User: The site on this bacterial aldehyde-activating protein is mostly loops, with greasy side chains lying among charged ones. How does a nanobody cover the greasy parts without leaving charges stripped of water and unpaired?

Target: MKTTYHDSCHCGAVRYAAALDLSEGVRRCNCSYCAKTRYAKAFTGDDELTILAGKEMLADYRGPDSVWPEDHIHHRFCTRCGVQVFSRGYLENFGGWFYAVNTATLDDASDEELAAAPIIYENGREDRQEEAPAVTSYL

Starting nanobody: QLQLVESGGGLVQAGGSLRLSCTASGSTLRLGWFRQGPGKEREFVAYIKISNGSTYYADSVKGRFTISRDNAKNTLYLQMNSLKSEDTAVYYCAAVYNERRISYVVWGKGTRVTVSS

The predicted pose of the binder on its target:
Amino acid sequence: MKTTYHDSCHCGAVRYAAALDLSEGVRRCNCSYCAKTRYAKAFTGDDELTILAGKEMLADYRGPDSVWPEDHIHHRFCTRCGVQVFSRGYLENFGGWFYAVNTATLDDASDEELAAAPIIYENGREDRQEEAPAVTSYL
Amino acid sequence: QLQLVESGGGLVQAGGSLRLSCTASGSTLRLGWFRQGPGKEREFVAYIKISNGSTYYADSVKGRFTISRDNAKNTLYLQMNSLKSEDTAVYYCAAVYNERRISYVVWGKGTRVTVSS
């Protein structure tokens, strides 16, 4: 069941609400971006993310793997504190746009709630996201 | 050291066919084609994921173009059928790599396709 969480960057300039079901899993990926940012992400099931404040403070980073119009990602981060808050991706076969939310920004998720969420590891380095990589302990 | 070498461009009549080739050196994750028509922005045509062979096409070419790969020759192909004047463009091969936790895109030099009426 989806729960609406309230989220912020570290400095508070960017605030948003996201409807998530953490029981669907928190994803950890070994691709170069996710490994460098230590990204723990949850997907929005029906695209329910609302920016409440600070939209003008959001930058857009698209890495080399976002050259394609399908399966590409816009990583959003706060220009004041640098926190990566969410990503917006596009997959035509998935109905178009979707969000991945940095679960570190879920201000009203309890420690117990976050600890209970399943972790799903993805081998993005080899473009085999449906499989876990051989080494996960550093993700 | 990655290199992408395209070939197969040329002049063709509307309704005709051409086959473009791209030879990639090194290990890639995704290979694809883009094109840039006169006075236009570069646009996506098709790509293939190396890991599972999945293909993706721009709406404007679905049903007319087929992307494929010859594993033995490490070569990417674009079969272009039922060509139209709007397919006139320079076609670029592109590849995505991951090395030492850095990712990057490599572009070929392009091959010109001209579709005459």

Reply: We can judge each candidate against the parent, meaning the best design so far. All structures and outcomes here come from comparing computed models, not from measurement. Numbering is sequential along each chain and follows no antibody scheme.

User: How would you characterise the impact of Gly32→Pro + Arg101→Lys on the bound state?

Reply: The modelled bound state is destabilised, so the parent stays. Binder Pro32 presses against target Val67 and Trp68, where glycine only grazed Trp68, and Lys101 in the binder's CDR3 loop sits near the like charge of target Arg125. Binder Arg30 also loses its salt bridge to target Asp71. Either swap could be responsible.

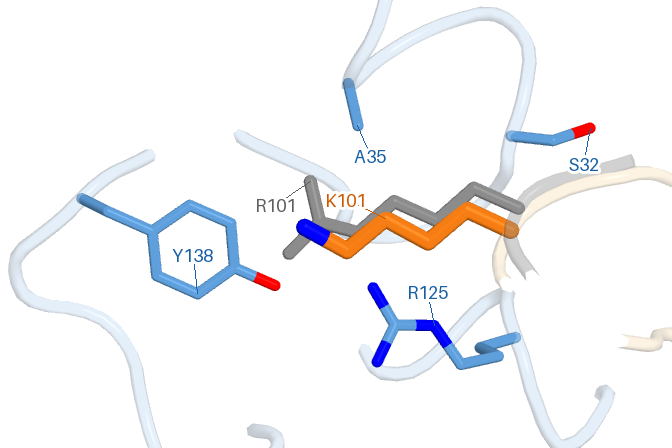
Arg101→Lys, with the old side chain gray, the new one orange, and target Ser32, Ala35, Arg125 and Tyr138 blue. Each close-up shows one of several predicted models, with close polar atoms joined by dashes; the text counts only contacts that most of the models share.

User: Would Tyr47→Val + Arg101→Ala be expected to raise or lower binding?

Reply: Lower it, most likely. Binder position 47, at the edge of CDR2, still rests on target Trp68, and position 101 still skims target Ser32 and Lys36. Both side chains shrink, but the contacts don't explain the loss.

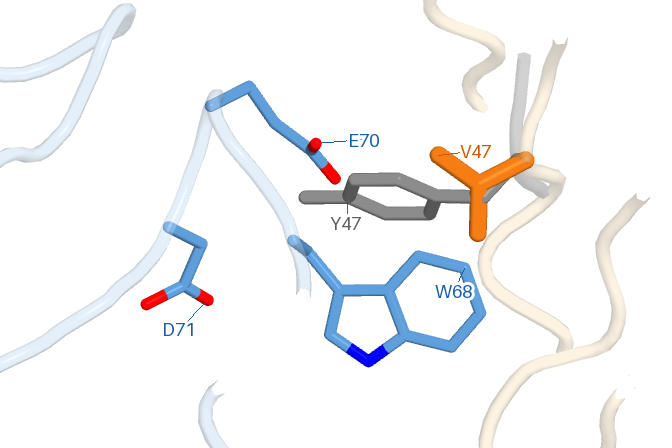
Tyr47→Val beside target Trp68, Glu70 and Asp71.

User: Is Arg30→Tyr + Tyr47→Leu worth synthesizing for tighter binding?

Reply: No, it is predicted to bind worse. Both new residues keep contact with target Trp68, but tyrosine cannot replace the salt bridges from Arg30, in the binder's CDR1, to target Asp71 and Asp127. Binder Lys49 loses its bridge to Asp127 too. Lost charge pairing is a plausible cause, though the leucine may contribute.

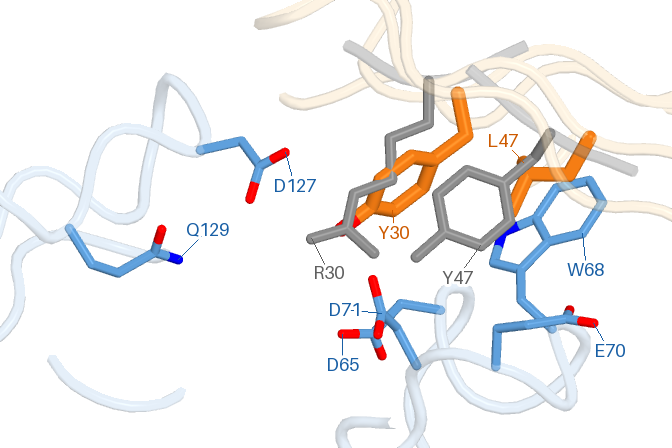
Arg30→Tyr + Tyr47→Leu among target Trp68, Glu70, Asp71 and Asp127.

User: Describe the change in predicted affinity from Arg101→Gly.

Reply: Predicted affinity falls. The arginine only brushes target Ser32 and Lys36, and glycine still brushes Ser32, so contacts say little. Glycine may make CDR3 more flexible and costlier to hold in place.

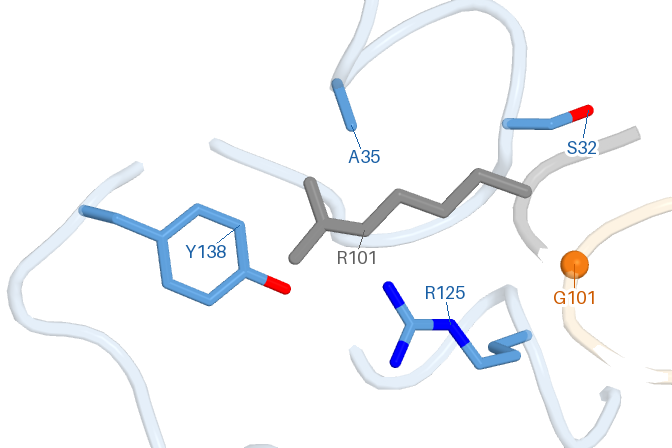
Arg101→Gly near target Ser32, Ala35 and Arg125.

User: Can Ala94→Leu + Val96→Leu out-bind the parent?

Reply: Yes, the prediction is that it can, and it becomes the parent. At the base of the binder's CDR3, Leu94 rests against target Trp68, which alanine hardly reached. Leu96 keeps valine's contact with that ring and adds target Pro64 and Asp65, although binder Phe44 leaves Trp68. The longer nonpolar side chains probably fill space around the tryptophan, but their contributions aren't separated here.

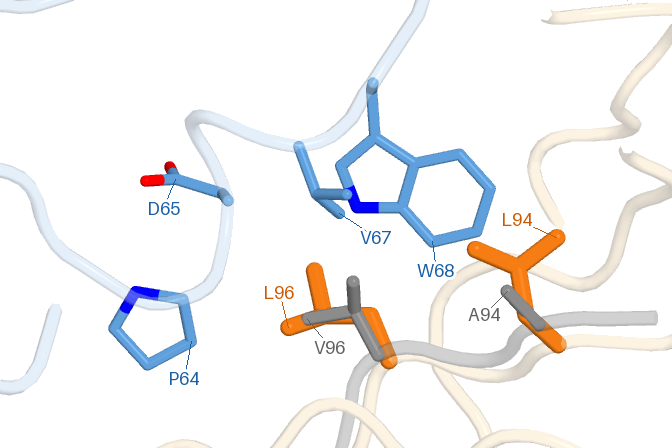
Ala94→Leu + Val96→Leu with target Pro64, Asp65, Val67 and Trp68.

User: What does Tyr104→Ile do to the bound state?

Reply: It is essentially unaltered in the model, so the swap isn't kept. Either side chain at this CDR3 position only grazes target Pro64, leaving little to gain or lose.

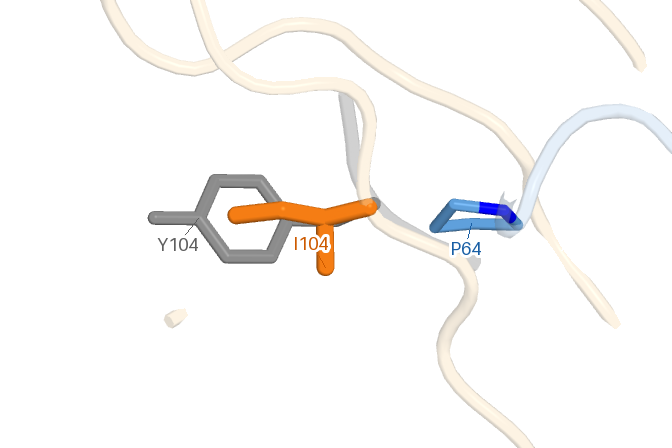
Tyr104→Ile near target Pro64.

User: Should Leu96→Lys + Tyr104→Phe raise or lower binding?

Reply: Neither; predicted binding is about the same, and the parent stays. Binder Lys96 gives up target Pro64 but keeps Trp68 and forms a salt bridge with Asp65. Binder Phe104 has no lasting contact, and its neighbour Ser103 loses a hydrogen bond to target Ser32. Gains and losses may cancel.

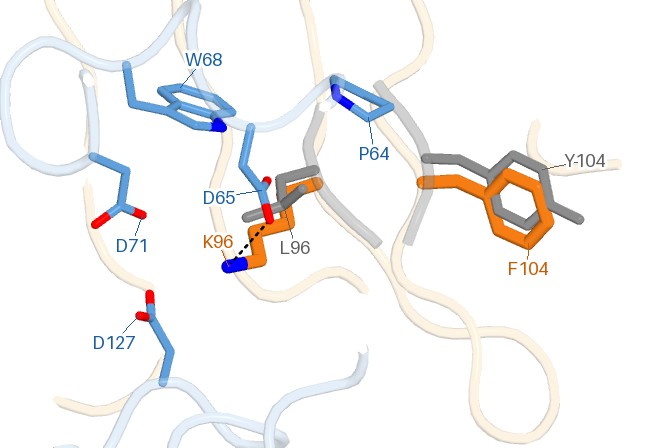
Leu96→Lys + Tyr104→Phe with target Pro64, Asp65 and Trp68.

User: If I want tighter binding, is Lys49→Arg worth making?

Reply: Probably not; predicted binding looks unchanged. The parent's CDR2 lysine lies against target Asp127. Arginine adds a salt bridge to that residue and hydrogen bonds to its backbone and to target Gln129. These bonds may only repay the cost of displacing water.

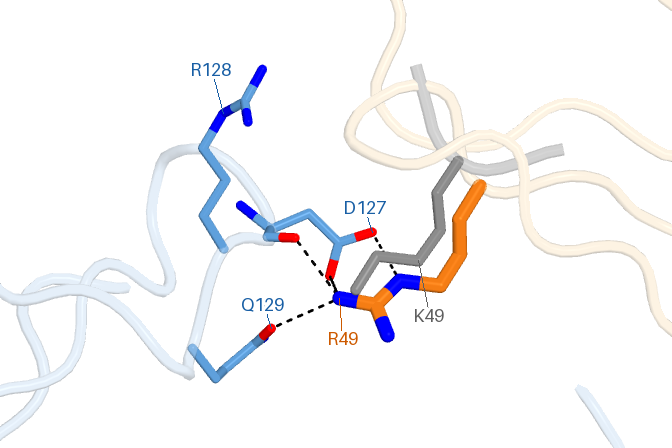
Lys49→Arg beside target Asp127, Arg128 and Gln129.

User: How does predicted affinity respond to Leu94→Ala + Ser103→Asn?

Reply: Predicted affinity holds steady, and neither swap is kept. Binder Ala94 scarcely reaches target Trp68, while Asn103 loses serine's hydrogen bond to target Ser32 and its contact with Pro64. New contacts may compensate, as binder Val105 meets target Asp65 and binder Trp107 meets target Val67.

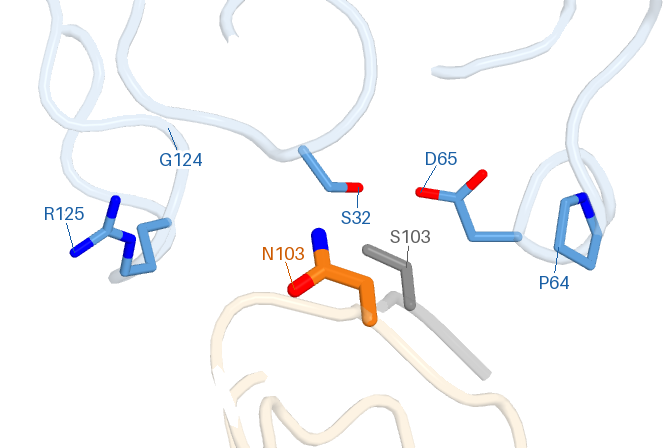
Ser103→Asn among target Ser32, Pro64, Asp65 and Arg125.

User: Can the Arg101→Trp candidate out-bind the parent?

Reply: No, they are predicted to tie, so arginine stays. Tryptophan removes a positive charge near target Arg125 and lies against target Ala35 and Lys36, for no net gain. Since glycine fares worse here, bulk or backbone restraint may matter more than charge.

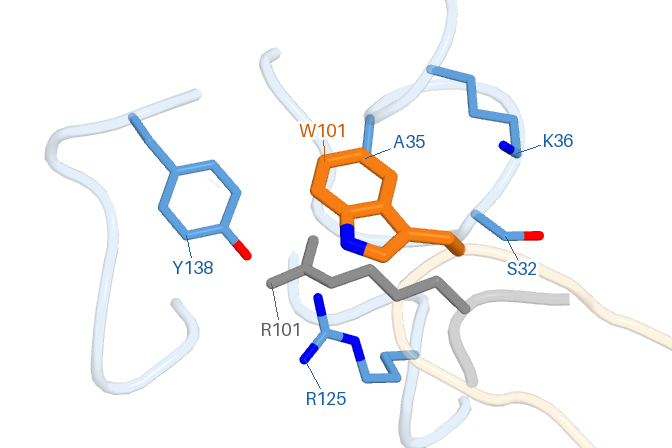
Arg101→Trp near target Ala35, Lys36 and Arg125.

User: How does Arg30→Gly + Tyr56→Asp affect the bound state?

Reply: It is predicted to be destabilised. Binder Gly30 loses arginine's salt bridge to target Asp127 and nearly all its contact with Trp68. Just past CDR2, binder Asp56 puts a negative charge against target Glu70, whereas tyrosine merely skimmed target Asn93. Both changes look unfavourable on an acidic surface.

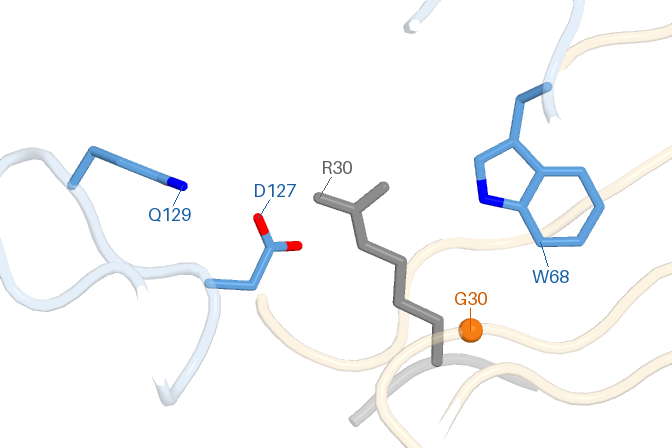
Arg30→Gly with target Trp68, Asp127 and Gln129.

User: Would you expect Leu29→Lys + Arg101→Leu to raise or lower binding?

Reply: Neither; binding is expected to stay level, and the parent stands. Binder Lys29 keeps target Asp127 and trades contact with Glu126 for a salt bridge to Asp65 and a hydrogen bond to the Gly124 backbone. Binder Leu101 removes the charge near target Arg125 but makes only glancing contacts. The new polar bonds may just offset the lost packing.

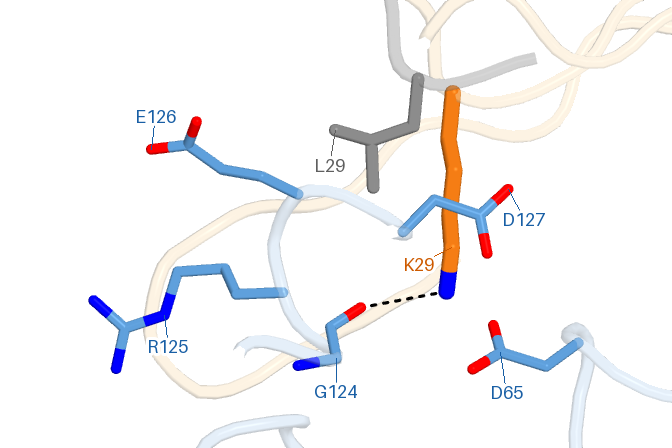
Leu29→Lys among target Asp65, Gly124, Glu126 and Asp127.

User: Is Leu29→Phe + Ser103→Asn worth synthesizing?

Reply: No, it is expected to bind worse. Binder Phe29 touches target Glu126 and Asp127, as leucine did. Binder Asn103 exchanges target Ser32 and Pro64 for Asp65, and binder Asn98 loses its hydrogen bond to the backbone of target Arg125. Those losses also occur in the earlier Asn103 candidate, which ties, so they don't fully explain this result.

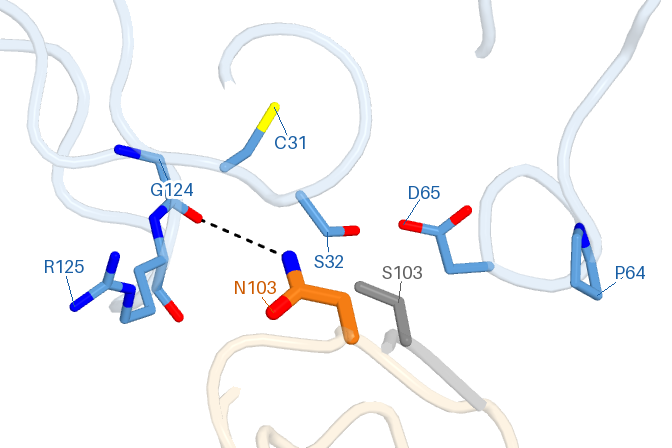
Ser103→Asn with target Ser32, Pro64, Asp65 and Arg125.

User: Describe what Gly32→Trp + Leu96→Val does to predicted affinity.

Reply: Predicted affinity falls sharply. Binder Trp32 presses on target Val67 and Trp68, while Val96 keeps target Asp65 but loses Pro64 and Trp68. The nanobody shifts on the target, and its Arg30 comes off Trp68. A large ring replacing glycine may crowd the interface, with the shorter valine possibly adding to the loss.

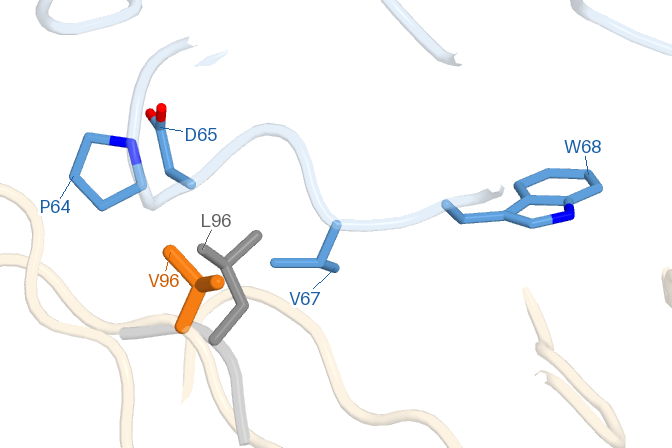
Leu96→Val beside target Pro64, Asp65, Val67 and Trp68.

User: Can Leu31→Met + Ile102→Arg out-bind the parent?

Reply: Yes, in the model it can, and both swaps carry forward. Binder position 31 only grazes target Trp68 before and after. In CDR3, Arg102 brushes target Ser32, as isoleucine did, and now Lys36 as well. Such faint contacts don't explain the gain, and neither swap can be credited alone.

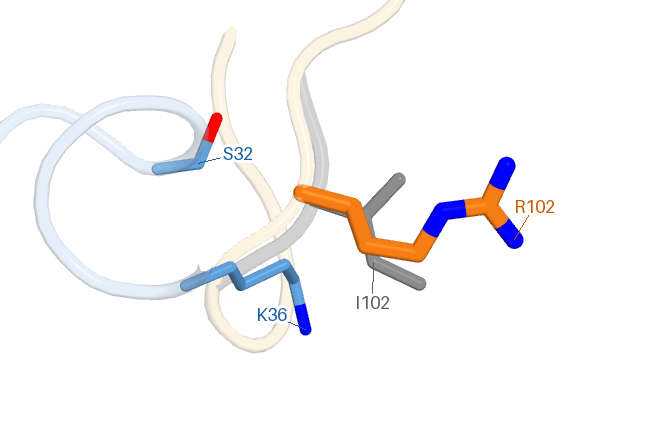
Ile102→Arg near target Ser32 and Lys36.

User: How would you characterise the bound state with Tyr56→Lys + Tyr104→Trp?

Reply: It is predicted to be greatly destabilised. In the parent, Tyr56 lies against target Glu70 and Tyr104 skims target Pro64. The candidate cannot be placed reliably on the target, so there are no new contacts to interpret and no way to assign blame.

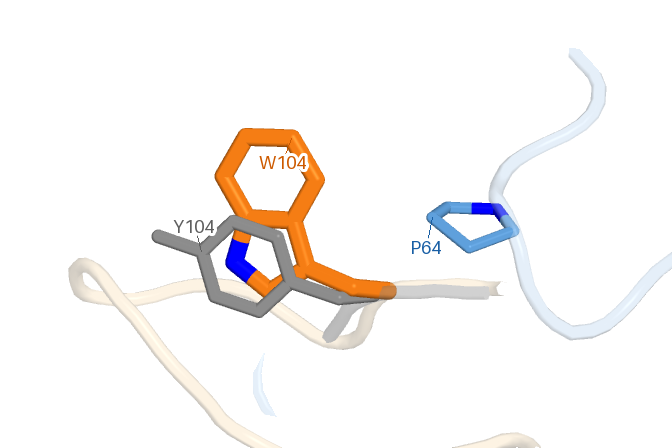
Tyr104→Trp near target Pro64, with the candidate laid onto the parent's pose.

User: Relative to the parent, would Tyr47→Arg raise or lower binding?

Reply: Raise it, according to the prediction, making this the new parent. Binder Arg47 keeps tyrosine's contact with target Trp68 and adds a salt bridge to Glu70, while binder Tyr56 gains contact with target Glu92. Arginine probably suits this spot because its long stem can lie along the ring while its charged tip reaches the acid.

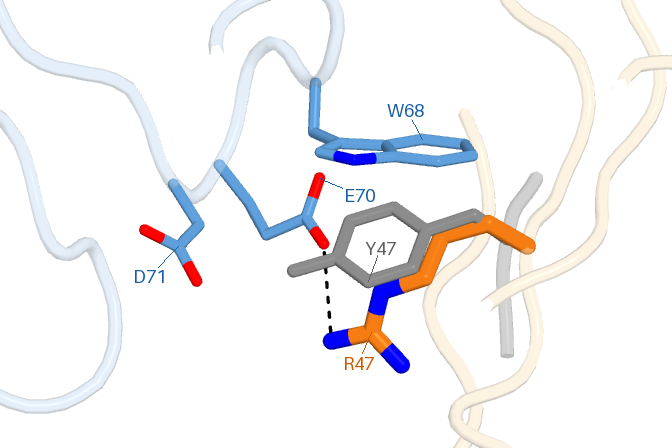
Tyr47→Arg beside target Trp68, Glu70 and Asp71.

User: Is Arg30→Tyr on its own worth making for tighter binding?

Reply: No, its predicted binding is weaker. Binder Tyr30 still touches target Trp68 and Asp127, but a hydrogen bond to Asp127 replaces the salt bridges to Asp71 and Asp127. Binder Lys49 picks up a bridge to target Asp71, apparently without making up the difference. This suggests that position 30 needs its positive charge.

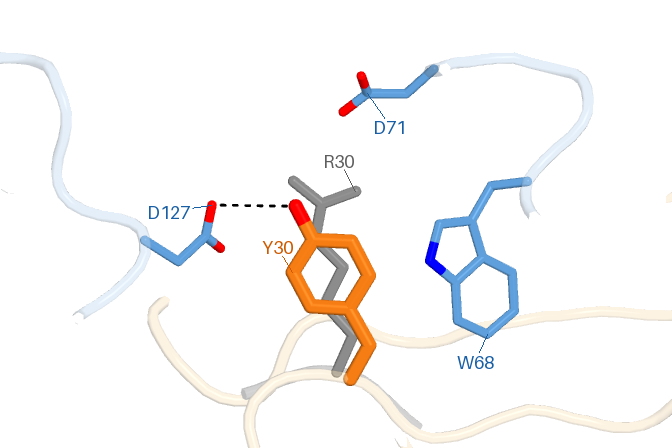
Arg30→Tyr with target Trp68, Asp71 and Asp127.

User: Which design ranks best overall?

Reply: The one carrying Leu31→Met + Tyr47→Arg + Ala94→Leu + Val96→Leu + Ile102→Arg. It ranks far above the start, and its interface is predicted with confidence.

Its sequence: QLQLVESGGGLVQAGGSLRLSCTASGSTLRMGWFRQGPGKEREFVARIKISNGSTYYADSVKGRFTISRDNAKNTLYLQMNSLKSEDTAVYYCLALYNERRRSYVVWGKGTRVTVSS

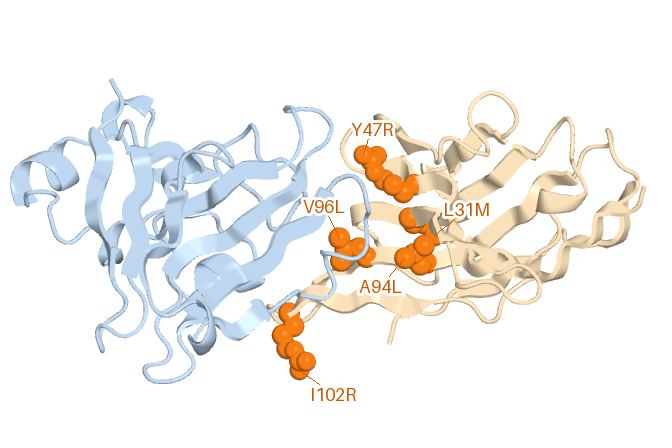
The whole final complex, with the target pale blue, the binder pale orange and the side chains that differ from the start as orange spheres.

User: So what does this target want from a binder?

Reply: The predictions favour nonpolar cover around target Val67 and Trp68, flanked by positive charges that pair with nearby acids. The clearest cases are binder Arg30, bridging to target Asp71 and Asp127, and binder Arg47, bridging to target Glu70, with both also resting on Trp68. Leucines at binder positions 94 and 96 are favoured as a pair, though candidates with Ala94 or Lys96 can tie. Binder Met31 and Arg102 are also favoured together, for unclear reasons.

Around that core, binder Tyr56 meets target Glu70 and Glu92, binder Leu29 meets target Glu126 and Asp127, and binder Phe44 and Val105 cover target Pro69 and Pro64. The binder's small polar Ser51, Asn98 and Ser103 supply hydrogen bonds.

The predictions argue against removing the binder's charge at position 30 or putting glycine at 101. Less certainly, because those swaps come paired with others, they disfavour proline or tryptophan at binder position 32, valine or leucine at 47, and either charge at 56. An extra salt bridge, as with binder Arg49, does not by itself guarantee better predicted binding.